The target is a methylated-DNA-[protein]-cysteine S-methyltransferase DNA binding domain-containing protein from Kordiimonadaceae, possibly one domain of it, and the binder is a nanobody. The site poses a mixed chemical problem. L105, I112, P113 and L116 offer a greasy surface that rewards nonpolar side chains, yet acidic D102 and E111 lie among them, basic R125 lies nearby, and the loop around A98 and P100 exposes polar backbone. A good binder must bury the greasy part without leaving charges unanswered. Every structure and every binding outcome described here is computed, not measured.

Target sequence: MRVRPDVADRIYALVRHVQFGEVASYGMIASLLPGVTARMVGTAMSGAPQDVPWQRIINSGGKISDRDGADRQRLRLEEEGVSFSPSGRISWKQHGWAGPSDDWLASVGLEIPEYLAITQAWPGRR

Starting binder sequence: QVQLQESGGGLVQAGGSLRLSCAASGTIPNYRISGWYRQAPGKQREWVAGIFRSGITSYADFVKGRFTISRDNAKNTVFLQMNSLKPEDTAVYYCNREGPGEALEDSPWGKGTQVTVSS

The predicted pose of the binder on its target:
Amino acid sequence: MRVRPDVADRIYALVRHVQFGEVASYGMIASLLPGVTARMVGTAMSGAPQDVPWQRIINSGGKISDRDGADRQRLRLEEEGVSFSPSGRISWKQHGWAGPSDDWLASVGLEIPEYLAITQAWPGRR
Amino acid sequence: QVQLQESGGGLVQAGGSLRLSCAASGTIPNYRISGWYRQAPGKQREWVAGIFRSGITSYADFVKGRFTISRDNAKNTVFLQMNSLKPEDTAVYYCNREGPGEALEDSPWGKGTQVTVSS
Repeated sequence: MRVRPDVADRIYALVRHVQFGEVASYGMIASLLPGVTARMVGTAMSGAPQDVPWQRIINSGGKISDRDGADRQRLRLEEEGVSFSPSGRISWKQHGWAGPSDDWLASVGLEIPEYLAITQAWPGRR
Repeated sequence: QVQLQESGGGLVQAGGSLRLSCAASGTIPNYRISGWYRQAPGKQREWVAGIFRSGITSYADFVKGRFTISRDNAKNTVFLQMNSLKPEDTAVYYCNREGPGEALEDSPWGKGTQVTVSS
């Protein structure tokens, strides 16, 4: 499965908003992009350009999925100050992504109530 | 911790105007969105208007063109100018704020201010 280049570019642009020390789930990214699924976000991360902080994208359970490169991803996140519990989970309250910039929201025409309804479903916010 | 106090409600005839105020005391560093909500008797609380820290605003469809949200950062106050009021706008109006990484329901609510619009 591959992601169309124009779709991948939209995913990468949004992922760049996830700041140092923050983490987002694949679903959080997908929720802000019409027609994009969490699976598409994951596929895009495996091919991400060097400037895209792919390490900051994890599953909704707050864990890094078992795969080659999982240890490297965890190390990079720990270098950013992200803490993992003994079960391998992060705290969404401590490290969860705050969301994209106000300018980004304005640029895509996402209204405040639509944005709030989306983000109320994010991990750690229900 | 932050404390929110709504004011400016009252009784007004249909077509009239009111200006609600939401004064904040204490500090919520890095709050992102301030909003107005309302709750009529027997109904769920519903979002009315919101303003980002950047100044970008948004409105529920049922108030577009009639209500304007604004703020005065020096006074830590958010306002709701309500024009062309209708009886269906009758409700208790609340303000709230959302910070990064916080759910809306974890943010403090004020006591609200009653708005009653007579026909």

Residues are numbered sequentially along each chain shown, not by an antibody scheme. In the starting model, the binder's CDR1 contributes R32, which forms a salt bridge with target D102 and hydrogen bonds to Y115 and to the backbone of A98 and P100, and I33, which rests against I112, Y115 and L116. From CDR2, F52 covers D102, L105 and I112, S54 hydrogen-bonds to D102, and S58 hydrogen-bonds to E111. In CDR3, E98 pairs with R125. This design is the first parent sequence.

Binding to the target under T57L+S58D+L104G is predicted to be impaired. In the parent sequence, S58 in CDR2 hydrogen-bonds to target E111 and touches I112, T57 beside it has no steady contact, and L104 in CDR3 only grazes Q120. The model finds no dependable placement for the candidate. Aspartate would bring a negative charge towards acidic E111, a likely handicap, but the three substitutions cannot be separated. The parent sequence stays.

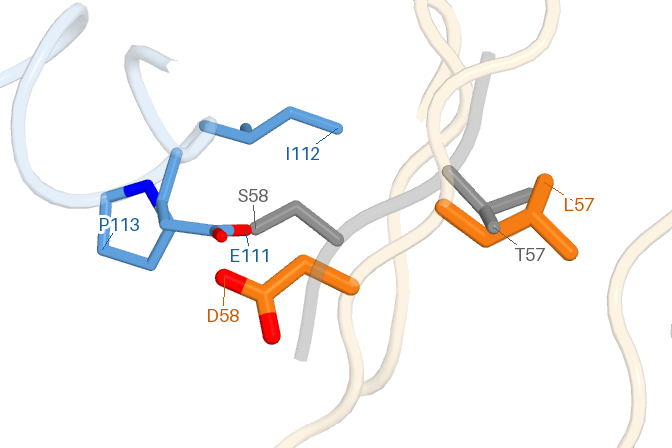
Close-up of S58D and T57L near target residues E111, I112 and P113, with the old side chains gray, the new ones orange and the target's residues blue. Only one of the repeated predictions is pictured each time, with dashes for its possible hydrogen bonds; the description keeps to bonds found in a majority of the models.

Predicted binding verdict, R32S+S54K in the binder: worsened. R32 in CDR1 holds the salt bridge with target D102 and the hydrogen bonds to Y115 and the A98 and P100 backbone, while S54 in CDR2 hydrogen-bonds to D102 through both side chain and backbone. The variant's pose is unreliable, so no replacement contacts can be read. Serine is short and uncharged, so R32S probably gives up the salt bridge; what S54K contributes remains unknown. The parent sequence is kept.

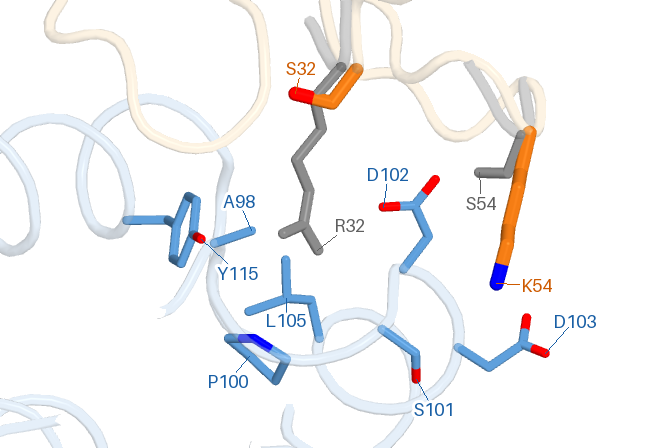
Close-up of R32S and S54K, the variant laid onto the earlier design's pose, with target residues A98, P100, S101, D102, D103, L105 and Y115.

The modeled complex suggests that F52L, versus the parent sequence, loosens binding to the target. F52 sits in CDR2 and lies against target D102, L105 and I112. Leucine is also nonpolar, but it is smaller and lacks the aromatic ring, so it may cover this patch less fully. The model does not settle on a trustworthy pose, which leaves that explanation untested. The substitution is not carried forward.

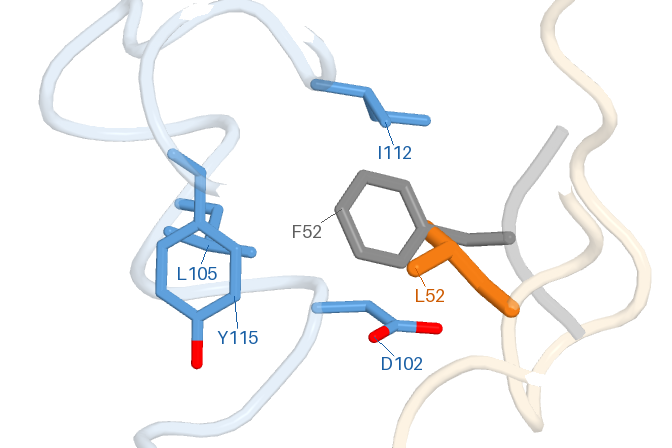
Close-up of F52L with target residues D102, L105, I112 and Y115.

For the binder in complex with the target, the I56Y+S58F variant is predicted to be an affinity-reducing change. Both positions are in CDR2: I56 rests on target D102, and S58 hydrogen-bonds to E111 while touching I112. Phenylalanine cannot make that hydrogen bond, and both new side chains are bulkier than the old ones. Either fact could matter, but the pose is too uncertain to say which, or to divide the blame between the two positions. The parent sequence remains in place.

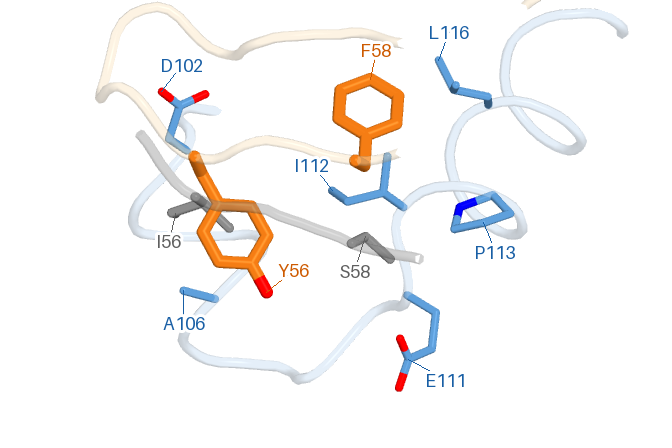
Close-up of S58F and I56Y with target residues D102, A106, E111, I112, P113 and L116.

In silico, F52A should lower affinity for the target. The parent's phenylalanine covers target D102, L105 and I112 from CDR2; alanine keeps only a stub of a side chain. The likely cost is lost nonpolar contact, which agrees with the result for leucine at the same position. Again the model offers no dependable pose in which to check this. F52 is retained.

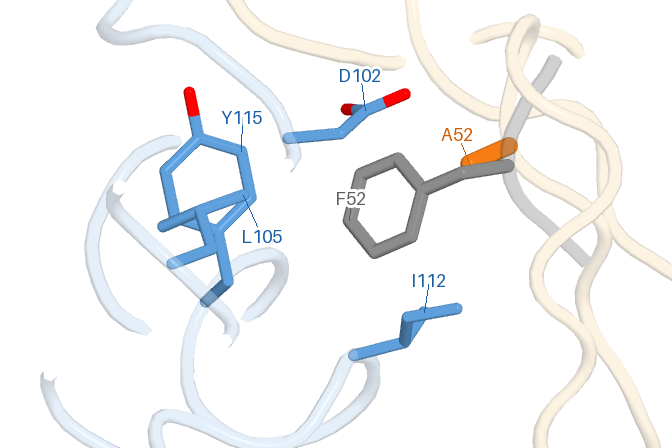
Close-up of F52A with target residues D102, L105, I112 and Y115.

If G101R is introduced, the predicted verdict for binding is improvement, and by a large margin. G101 is in CDR3, where it makes only marginal contact with target R125. Arginine at this position forms a salt bridge with E22 and hydrogen-bonds to the backbone of G96. Elsewhere, the binder's R32 now also rests on Y115, and the backbone of P100 hydrogen-bonds to R125. The simplest inference is that a long, positively charged side chain finds an acidic partner that glycine could not engage. Since this is a single substitution, the gain belongs to it. G101R enters the parent sequence.

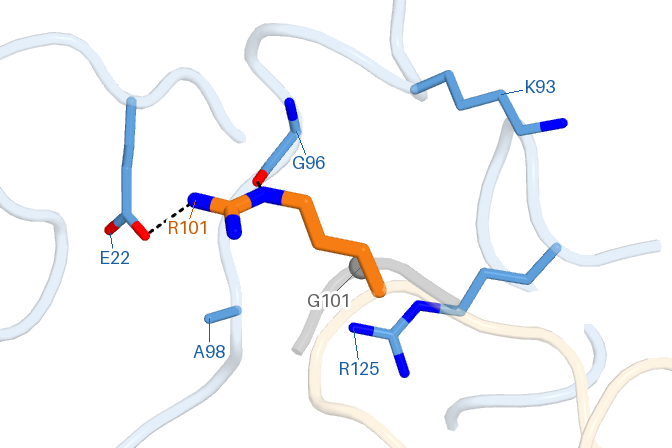
Close-up of G101R with target residues E22, K93, G96, A98 and R125.

Binding to the target under S54D+P100E+E105V is predicted to be strongly impaired. In the parent sequence, S54 in CDR2 hydrogen-bonds to target D102. In CDR3, P100 touches A98 and its backbone hydrogen-bonds to R125, while E105 has no steady contact. No reliable pose emerges for the candidate. S54D would place one acid near another, so repulsion from D102 is a reasonable suspicion, but the effects of the three substitutions are not isolated. None is kept.

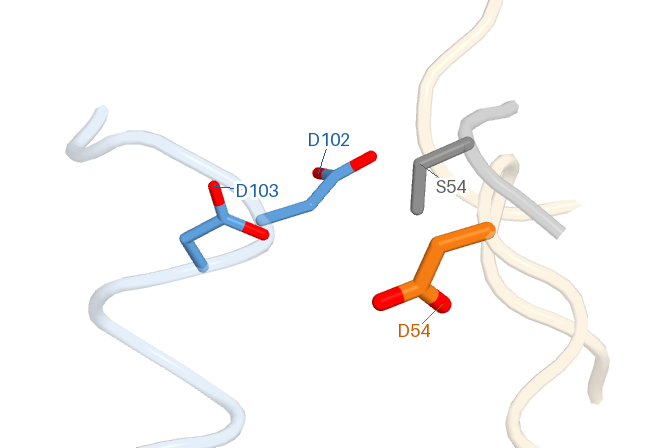
Close-up of S54D with target residues D102 and D103.

Predicted binding verdict, G50T in the binder: worsened, and severely. G50 is at the start of CDR2 and has only marginal contact with target I112, so there is little direct interaction to lose. Threonine adds bulk where glycine has no side chain, and lack of room for it is a plausible cause. The model gives no trustworthy pose to confirm this. The parent sequence keeps its glycine.

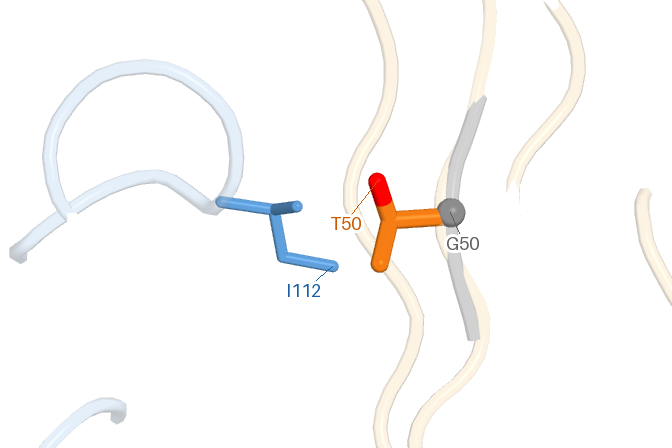
Close-up of G50T, the variant laid onto the earlier design's pose, with target residue I112.

The modeled complex suggests that G50L, versus the parent sequence, greatly loosens binding to the target. The same CDR2 glycine, barely in contact with target I112, is now replaced by a large nonpolar side chain. Greasy character alone might be expected to suit I112, yet the prediction is as unfavorable in kind as for threonine. Size is what the two replacements share, so a shortage of space is again the likeliest reading, although the pose is unresolved. G50 stays.

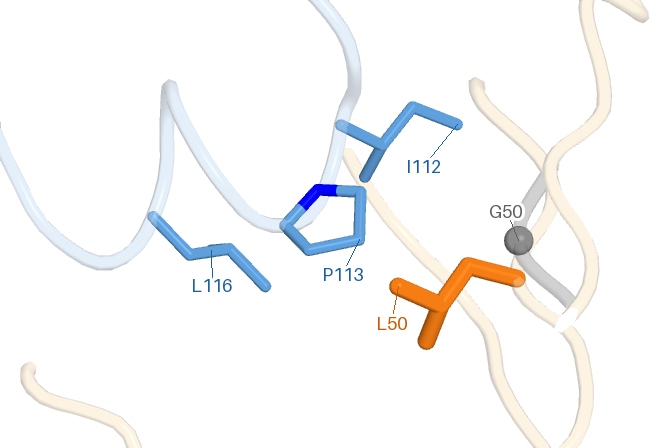
Close-up of G50L with target residues I112, P113 and L116.

For the binder in complex with the target, the F52V+L104I+E105L variant is predicted to be a strongly affinity-reducing change. F52 covers target D102, L105 and I112 from CDR2; in CDR3, L104 rests on Q120 and E105 touches nothing steadily. Valine is much smaller than phenylalanine, so poorer coverage at position 52 may contribute. With three substitutions made together and no dependable pose, that share cannot be measured. The parent sequence is unchanged.

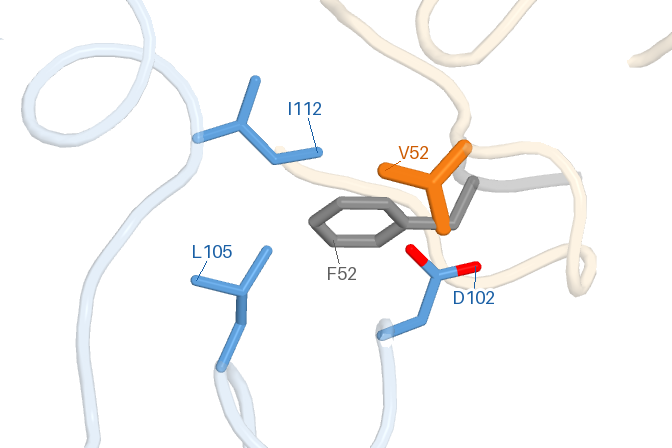
Close-up of F52V with target residues D102, L105 and I112.

In silico, F52L should not alter affinity for the target appreciably. This is a repeat of an earlier substitution, but in a parent sequence that now contains R101. Here the pose is readable: leucine still rests on target D102 and I112 but no longer on L105. It preserves the nonpolar character of the position with less reach. The added anchor at R101 may make the loss easier to bear, though the contacts do not prove it. With no clear gain, phenylalanine is kept.

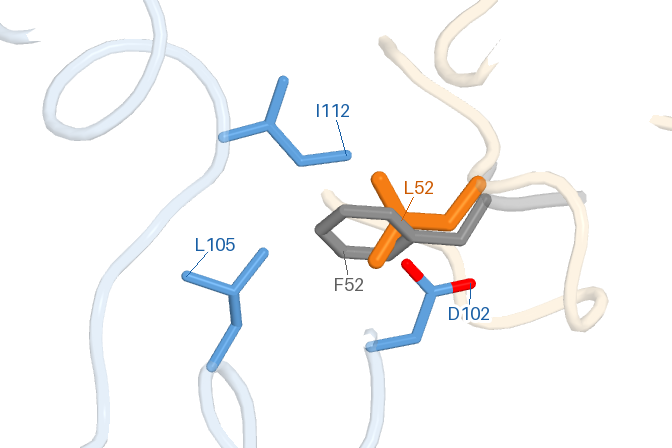
Close-up of F52L with target residues D102, L105 and I112.

If R101N is introduced, the predicted verdict for binding is impairment. R101, in CDR3, pairs with target E22 and hydrogen-bonds to the backbone of G96. Asparagine is polar but shorter and uncharged, and it makes only fleeting contact with K93, G96, W97, A98 and R125. The binder's R32 also leaves Y115, and A103 leaves R125. Loss of the positive charge is the probable main cost, since the salt bridge cannot form without it. The parent sequence keeps R101.

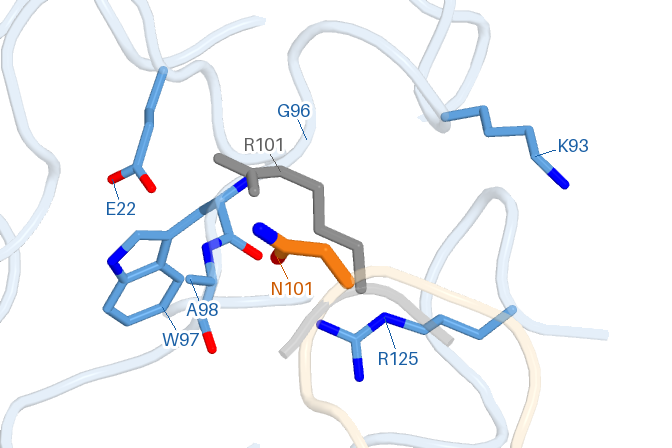
Close-up of R101N with target residues E22, K93, G96, W97, A98 and R125.

Binding to the target under S58M+E102P is predicted to be improved. In CDR2, S58 gives up its hydrogen bond to target E111, while M58 spreads over L105, A106, E111 and I112. In CDR3, E102 barely meets R125, whereas P102 rests on L116 and T119 and its backbone hydrogen-bonds to R125. There are costs: R32 loses its contact with Y115 and its bond to the A98 backbone, I33 leaves Y115, and D61 comes near E111, a like charge. Greater nonpolar contact is a plausible reason for the net gain, but the two substitutions share the credit. Both join the parent sequence.

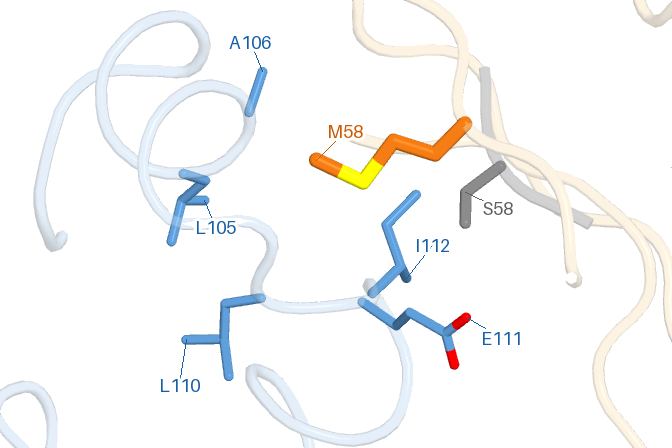
Close-up of S58M with target residues L105, A106, L110, E111 and I112.

Predicted binding verdict, F52L+S54T+M58Y in the binder: worsened, by a wide margin. All three positions are in CDR2. F52 covers target D102, L105 and I112, S54 hydrogen-bonds to D102, and M58 lies across L105, A106, E111 and I112. Leucine at 52 alone was about neutral in an earlier parent, so the trouble may lie in the other two changes or in the combination. The pose is unresolved and the contacts cannot decide. The parent sequence stands.

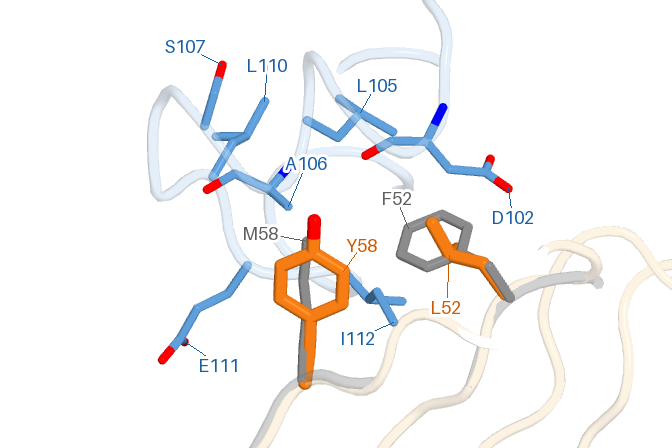
Close-up of M58Y and F52L, the variant laid onto the earlier design's pose, with target residues D102, L105, A106, S107, L110, E111 and I112.

The modeled complex suggests that I28T+E98I+P102E, versus the parent sequence, tightens binding to the target. Position 28, in CDR1, has no steady contact before or after. In CDR3, I98 rests on target L116 as E98 did, now with a nonpolar side chain against a nonpolar residue, a sensible match. E102 only grazes R125, so P102's contacts with L116, T119 and R125 are lost. Meanwhile the binder's E105 gains a hydrogen bond to Q120. No single substitution can claim the gain. All three are carried forward.

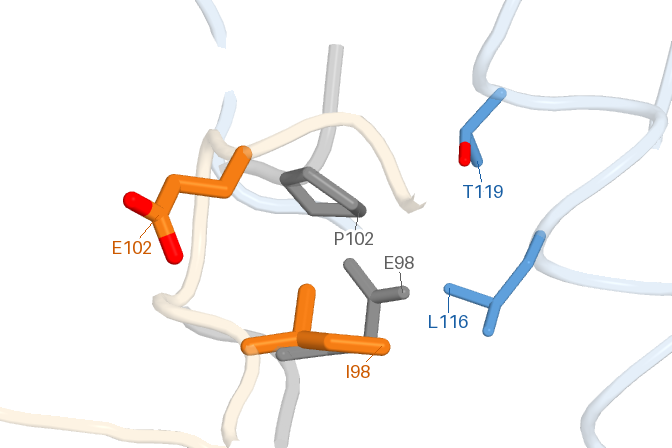
Close-up of P102E and E98I with target residues L116 and T119.

For the binder in complex with the target, the F52N+E105D variant is predicted to be a strongly affinity-reducing change. F52 covers target D102, L105 and I112 from CDR2, and E105 in CDR3 hydrogen-bonds to Q120. Asparagine is polar and small, a poor match for L105 and I112; aspartate keeps the charge of glutamate on a shorter side chain. The first change looks the more damaging on chemical grounds, but the pose is unreliable and the pair is not separated. Neither is adopted.

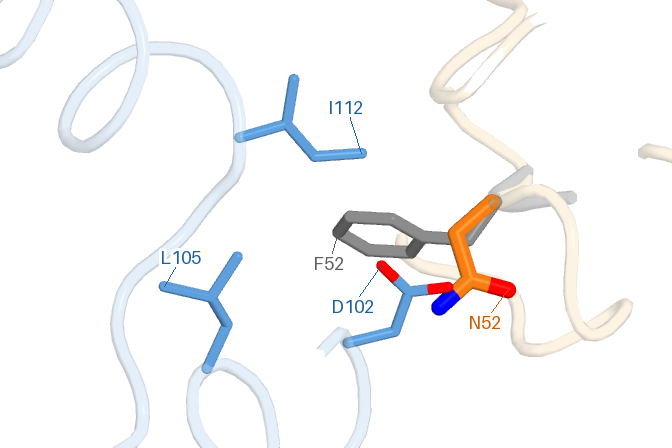
Close-up of F52N, the variant laid onto the earlier design's pose, with target residues D102, L105 and I112.

In silico, Y59W+R101E should lower affinity for the target. Y59, in CDR2, barely meets target E111, and W59 has no steady contact. R101, in CDR3, pairs with E22, hydrogen-bonds to the G96 backbone, touches A98 and forms a backbone hydrogen bond to R125; E101 retains only contact with R125. Reversing the charge removes the attraction to E22, which probably accounts for much of the loss, though Y59W is not excluded. S54 also leaves D102, and M58 leaves E111. The parent sequence is unchanged.

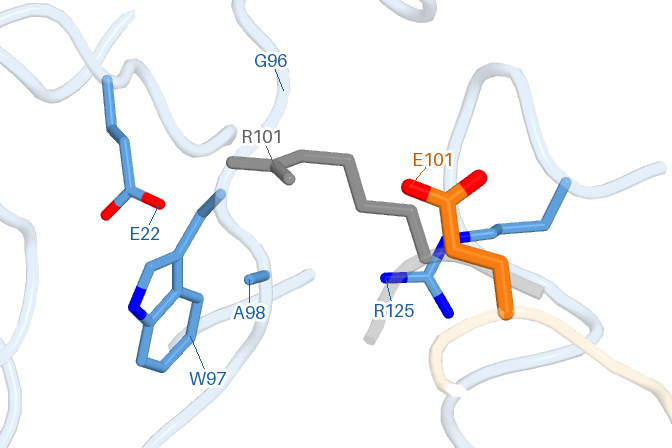
Close-up of R101E with target residues E22, G96, W97, A98 and R125.

The best design overall is therefore the parent sequence that carries G101R, S58M, I28T, E98I and, after its passage through proline, the original E102. It is predicted to bind far better than the starting design.

Final binder sequence: QVQLQESGGGLVQAGGSLRLSCAASGTTPNYRISGWYRQAPGKQREWVAGIFRSGITMYADFVKGRFTISRDNAKNTVFLQMNSLKPEDTAVYYCNRIGPREALEDSPWGKGTQVTVSS

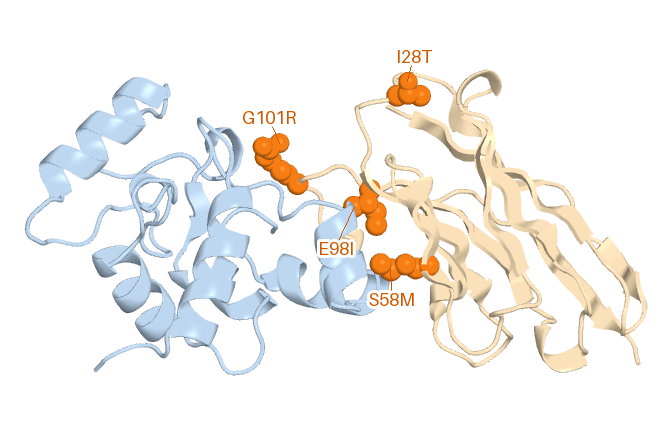
The whole final complex, with the target pale blue, the binder pale orange and the side chains that differ from the start shown as orange spheres.

What this target wants, as far as the predictions show, is a nonpolar CDR2 surface flanked by well-placed charges. The clearest lesson is at binder position 101: they favor a long, positive side chain that reaches E22 and the G96 backbone. Glycine and asparagine, each compared directly with arginine, fare worse, and glutamate does too, though alongside Y59W.

Position 52 favors a large nonpolar side chain over D102, L105 and I112. Phenylalanine is the safest choice; leucine ranges from worse to neutral depending on the parent, alanine is worse, and valine and asparagine appear only in losing combinations. Position 50 favors glycine, since both larger replacements are strongly unfavorable.

Position 58 seems to suit methionine, which lies against A106, E111 and I112 in the final model, but its gain arrived together with E102P. Aspartate, phenylalanine and tyrosine there all belong to losing combinations. At position 98, isoleucine against L116 is a reasonable but unisolated choice. Position 102 appears in gaining combinations both as proline and as glutamate, so no preference can be drawn.

R32, with its salt bridge to D102, and S54, which hydrogen-bonds to the same residue, are best left alone: every change tried at either falls in a losing combination, though none was tested singly. E105, bonded to Q120 in the final model, merits similar caution. In general, the predictions favor avoiding added bulk at position 50, small or polar side chains at 52, and loss of the positive charge at 101; new negative charge beside D102 or E111 is a sensible further thing to avoid, though only combinations hint at it.